Engineer: The target is a DUF3630 family protein from Comamonas, possibly a single domain of it: MLDYLDFDTSDDGEGCTSLDAMAYAKAAHWPALLTEVTQLLAWCSNAFGTPGPLEDGHAWDLDLQLQSDAGDALDVQWDARGRLLLAPDAAQHSALQLSLTLSGPDPFAQQVLQQFVGESP

The starting design is a 65-residue minibinder: SEEERRRFIQDVRDRMKPKLVRRWGVEGRLGDPAVLARMEAFLAELVAVKARLYDRMRARAEAEQ

What does the site look like?

Analyst: Two binder helices lie across a largely acidic surface made mostly of strands. Binder Phe8, Leu53, Tyr54 and Met57 gather around target Met22. Binder Arg15 and Lys19, in the first helix, pair with target Asp63, while Lys50, Arg52 and Arg56, in the second, pair with target Asp20, Asp8 and Asp6. These structures and all the binding effects, however believable, are computed and not measured.

Engineer: What does E4L do to the starting design?

Analyst: It gives a predicted gain and is carried forward. Binder Glu4, early in the first helix, only grazes target Ala70 and Gly71, whereas leucine rests against Ala70. A nonpolar side chain probably suits the methyl group on this loop better than a charged one does.

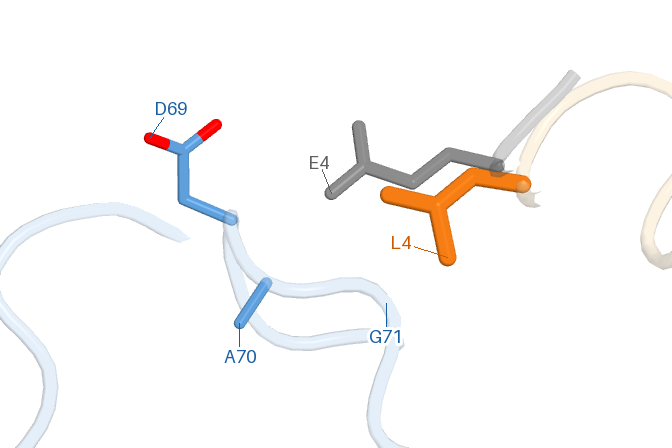
E4L near target Asp69, Ala70 and Gly71, with the old side chain gray, the new one orange and target residues blue. Dashes in these pictures mark polar contacts in a single prediction; the text counts only contacts that most of the models share.

Engineer: How does E45R compare with the best design so far?

Analyst: They are about level by the score, so Glu45 stays. In this model the binder's glutamate, on the second helix, has no stable contact, while arginine hydrogen-bonds to the backbone of target Asp11. An added contact need not improve a design.

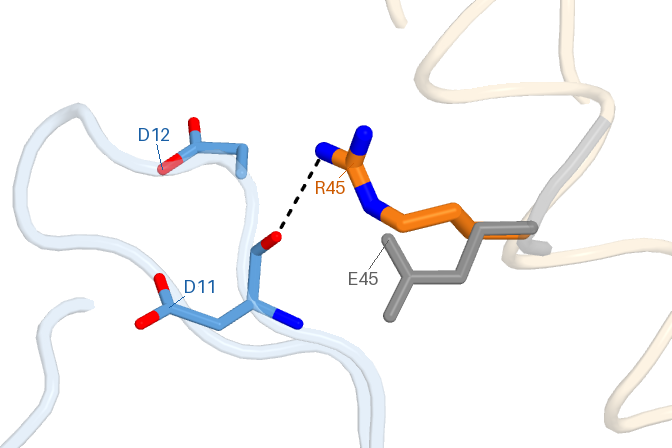
E45R beside target Asp11 and Asp12.

Engineer: What about M57L/R58N?

Analyst: The calculation disfavors the pair. Binder Met57, late in the second helix, lies against target Met22, Ala23, Tyr24 and Gln97, and leucine keeps all but Tyr24. Binder Arg58 has a salt bridge to target Asp69 and a hydrogen bond to Gln97, while asparagine merely brushes Gln97. Shorter reach at either position could explain the result.

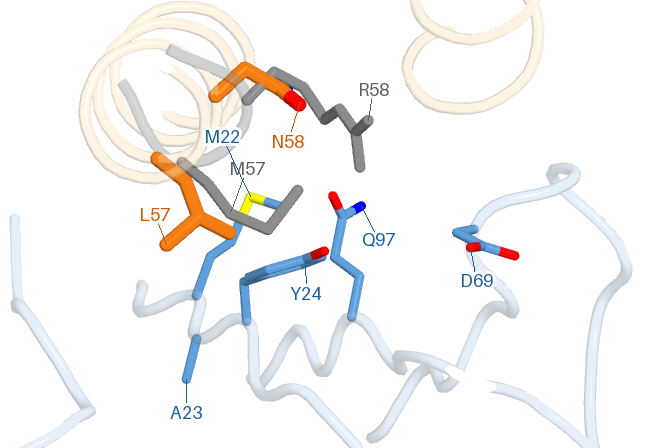
M57L/R58N with target Met22, Ala23, Tyr24, Asp69 and Gln97.

Engineer: And L4E/L53A?

Analyst: That variant is inferior by the score. Binder Leu53 covers target Asp8, Asp20, Ala21 and Met22, but alanine reaches only Met22. Elsewhere, binder Arg56 gains a salt bridge to target Asp8, and binder Asp11 loses its hydrogen bond to target Gln65. Since L4E also undoes the packing against target Ala70, the alanine's own cost is unclear.

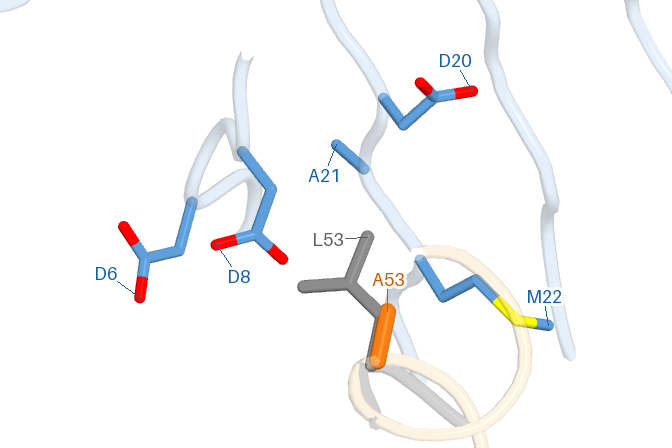
L53A among target Asp8, Asp20, Ala21 and Met22.

Engineer: How does R58D fare?

Analyst: It brings a predicted loss. Binder Arg58's links to target Asp69 and Gln97 disappear, and aspartate finds no lasting partner. It is probably too short to replace them, and its negative charge may be unwelcome near Asp69.

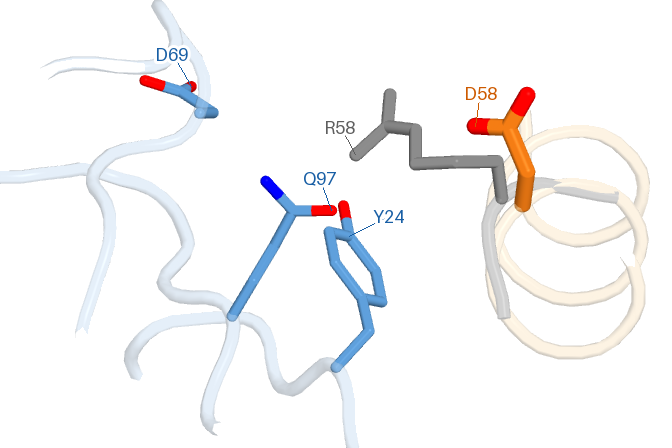
R58D near target Tyr24, Asp69 and Gln97.

Engineer: What happens with Y54V?

Analyst: It is disfavored by the calculation. Tyrosine and valine both touch target Met22 from the second helix, so the differences lie elsewhere. Binder Arg58 loses target Asp69 and Gln97, while binder Phe8, Lys19 and Arg60 gain contacts with target Gln67, Leu62 and Asp6, respectively. The larger ring may help seat the helix, though these mixed shifts leave the cause uncertain.

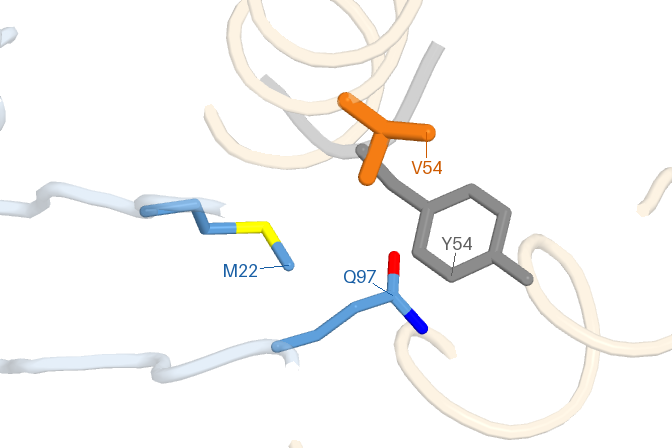
Y54V beside target Met22 and Gln97.

Engineer: Where does L4T/R23Y stand?

Analyst: By the score, it is inferior to the best design so far. Binder Thr4 only skims target Ala70 and Gly71, giving up leucine's packing. Binder Arg23, near the end of the first helix, touches target Leu54 and hydrogen-bonds to Ser103. Tyrosine lies against both and hydrogen-bonds to target Asp61 instead, and binder Met16 now meets target Thr101. This variant cannot separate the two changes.

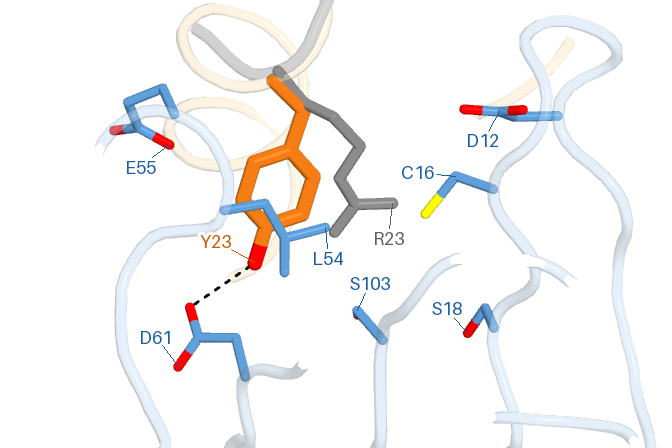
R23Y with target Leu54, Glu55, Asp61 and Ser103.

Engineer: What does R23V give?

Analyst: A large predicted loss. The binder can no longer be placed reliably on the target, so there are no new contacts to describe. A short, branched, nonpolar side chain presumably cannot replace arginine's reach toward target Leu54 and Ser103, and valine also tends to suit helices poorly.

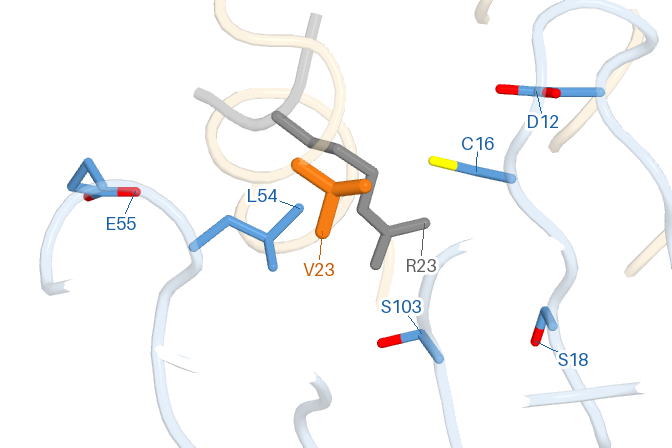
R23V near target Asp12, Leu54, Glu55 and Ser103.

Engineer: How about F8I/L53F?

Analyst: The calculation strongly disfavors it. Binder Phe8 and Leu53 normally meet target Met22 from different helices, but this variant has no trustworthy bound arrangement. Reshaping both residues may spoil the fit of that nonpolar cluster, although neither change can be singled out.

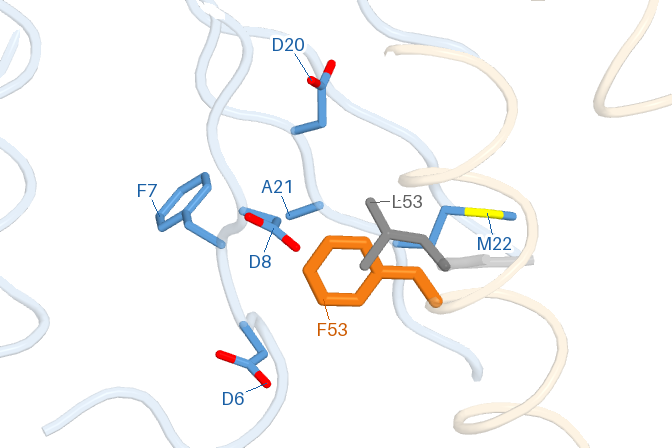
L53F among target Asp8, Asp20, Ala21 and Met22.

Engineer: And L53Y?

Analyst: It is far inferior by the score, and the binder's placement is uncertain. Here position 53 alone is responsible. The space leucine fills against target Asp8, Asp20, Ala21 and Met22 seems too tight for an aromatic ring, which would also fit the phenylalanine variant.

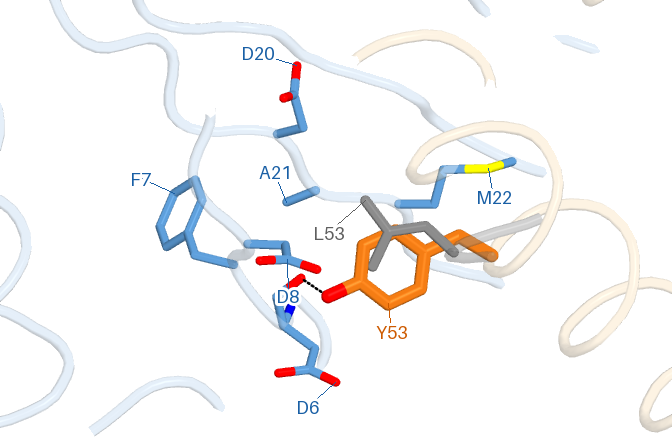
L53Y among target Asp8, Asp20, Ala21 and Met22.

Engineer: What does R23Y do by itself?

Analyst: It produces a predicted loss, even with binder Leu4 in place. Tyrosine keeps the contact with target Leu54 and adds Cys16, but lacks arginine's hydrogen bond to Ser103. Binder Lys19 gains a hydrogen bond to the backbone of target Leu62. These additions apparently do not make up for removing a flexible, positive side chain from an acidic neighborhood.

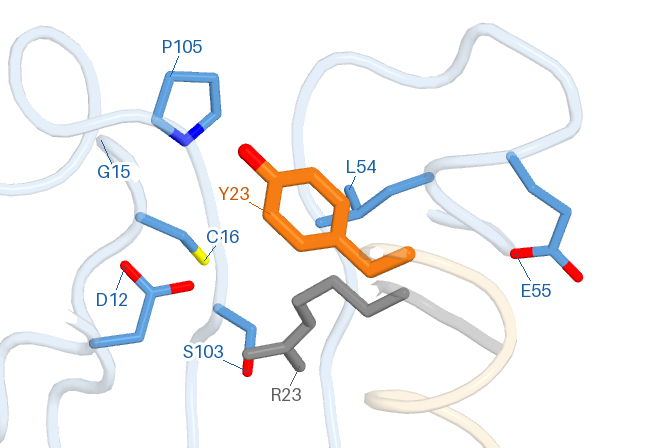
R23Y beside target Cys16, Leu54, Glu55 and Ser103.

Engineer: How does D11A/R23L come out?

Analyst: It is heavily disfavored by the calculation, with no dependable model of the complex. The changes remove both binder Asp11, which hydrogen-bonds to target Gln65, and binder Arg23, which meets target Leu54 and Ser103. Leucine may share valine's lack of a useful polar group, but the alanine could contribute too.

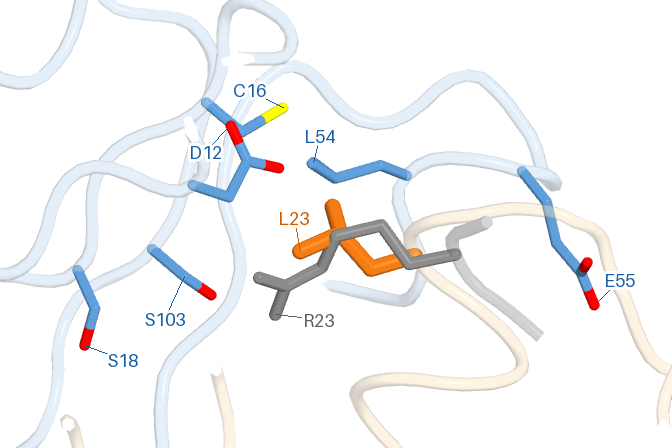
R23L near target Asp12, Leu54, Glu55 and Ser103.

Engineer: And R23H?

Analyst: That is a predicted loss. Like tyrosine, histidine sits against target Cys16 and Leu54 without arginine's hydrogen bond to Ser103. Polar rings at binder position 23 seem to preserve the docking better than purely nonpolar side chains, yet neither ring offers arginine's dependable positive charge.

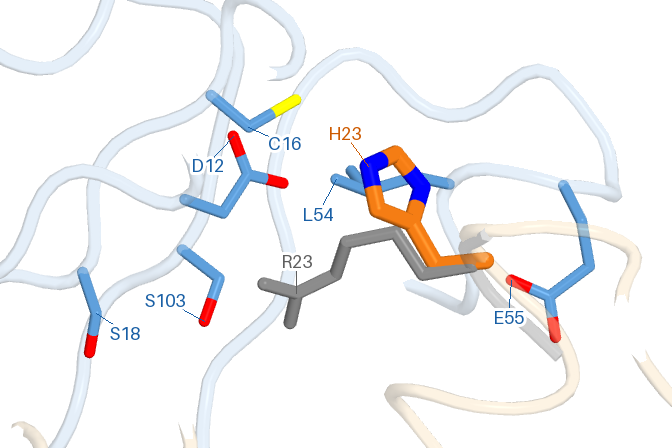
R23H with target Cys16, Leu54, Glu55 and Ser103.

Engineer: What does V21T do?

Analyst: It gives a large predicted gain and joins E4L in the best design so far. Neither valine nor threonine at this first-helix position holds a contact with the target. Elsewhere, binder Val26 settles against target Glu55 and binder Arg29 forms a salt bridge with target Glu14, while binder Arg23 and Trp24 lose their hydrogen bonds to target Ser103 and Asp12. Swapping a methyl for a hydroxyl may act indirectly, by repositioning the loop after the helix. It also suggests that Arg23's value goes beyond its bond to Ser103.

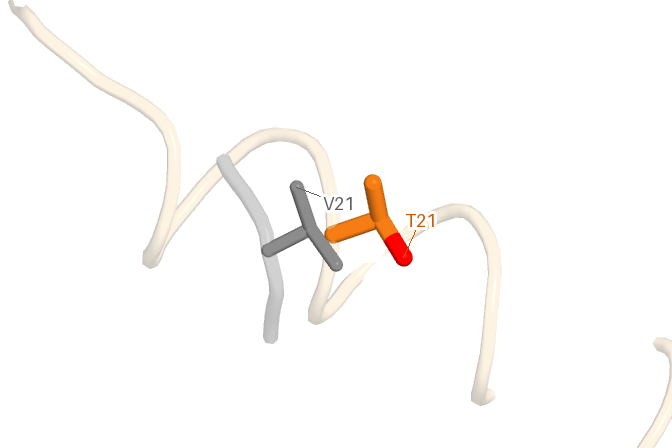
V21T on the binder, with no target residue close enough to be drawn.

Engineer: On that background, what about K19Q?

Analyst: The variant is far inferior by the score. Binder Lys19 forms a salt bridge with target Asp63 and a hydrogen bond to the backbone of Leu62, whereas glutamine hardly reaches target Asp61 and Asp63. The new contacts of binder Val26 and Arg29 vanish, although binder Trp24 regains its bond to target Asp12. A positive charge beside these aspartates probably anchors the first helix.

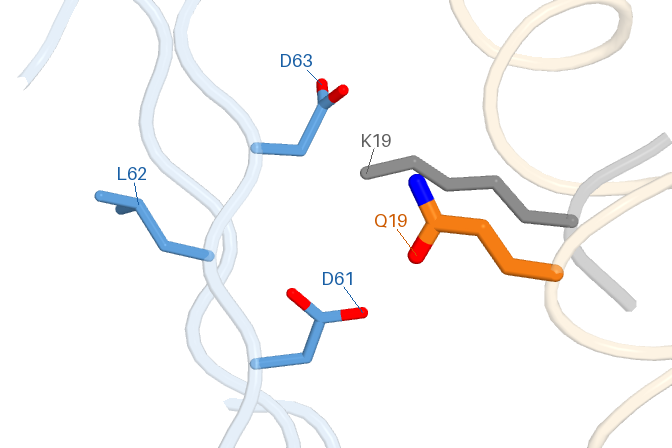
K19Q facing target Asp61, Leu62 and Asp63.

Engineer: How does E45R fare with binder Thr21 present?

Analyst: The prediction is essentially unchanged, and Glu45 stays. Here the binder's glutamate leans on target Ser10, and arginine trades that for a hydrogen bond to the backbone of target Asp11. The position seems to accept either charge, despite the acidic surface.

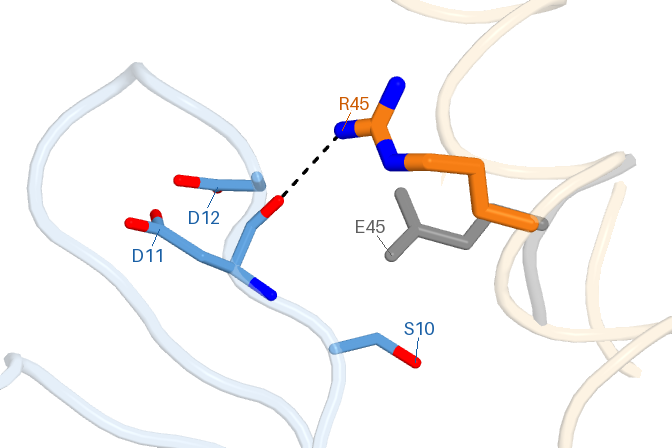
E45R beside target Ser10, Asp11 and Asp12.

Engineer: And M16Q/R60I?

Analyst: The pair is favored by the calculation, and both changes are kept. Binder Met16, in the first helix, has no persistent target contact, and glutamine lightly touches target Asp63 and Thr101. At binder position 60, in the second helix, neither arginine nor isoleucine engages the target steadily. An amide may suit that polar patch, but such faint contacts explain little, and neither change can take the credit alone.

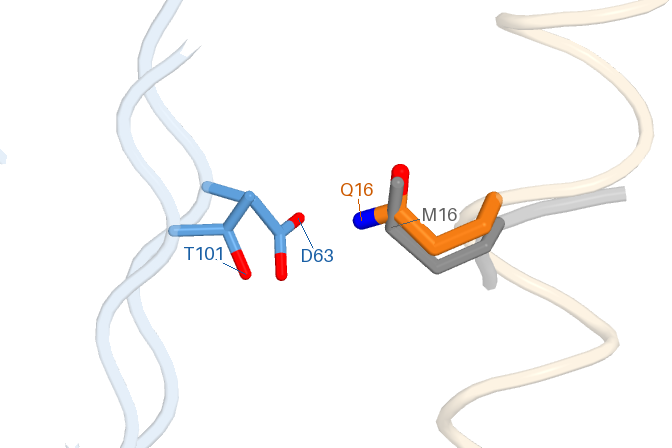
M16Q near target Asp63 and Thr101.

Engineer: Which design is best overall?

Analyst: The one carrying E4L/M16Q/V21T/R60I, which is far superior to the start by the score and has a confidently predicted interface. Its sequence is: SEELRRRFIQDVRDRQKPKLTRRWGVEGRLGDPAVLARMEAFLAELVAVKARLYDRMRAIAEAEQ

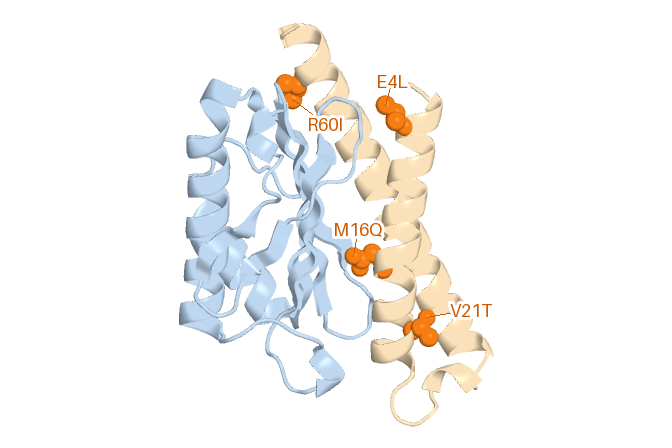
The whole final complex, with the target pale blue, the binder pale orange and the side chains that differ from the start as orange spheres.

Engineer: So what does this target want from a binder?

Analyst: The predictions favor a closely fitted nonpolar cluster around target Met22, made of binder Phe8, Leu53, Tyr54 and Met57. Leucine appears the right size at 53, and tyrosine is preferred to valine at 54. Leucine is also favored at binder position 4, near target Ala70.

Around that cluster, they favor long, positive side chains at particular places: binder Lys19 by target Asp61 and Asp63, binder Arg58 by target Asp69 and Gln97, and binder Arg23 by target Leu54. Binder Lys50 and several other arginines also form modelled salt bridges, though no variant tests them. Threonine is strongly favored at binder position 21 without a direct contact, Gln16 and Ile60 are favored as a pair, and position 45 takes glutamate or arginine equally well.

In the binder, the predictions argue against an aromatic ring at 53, removing the charge at 19, reversing it at 58, and replacing Arg23, especially with a small nonpolar residue.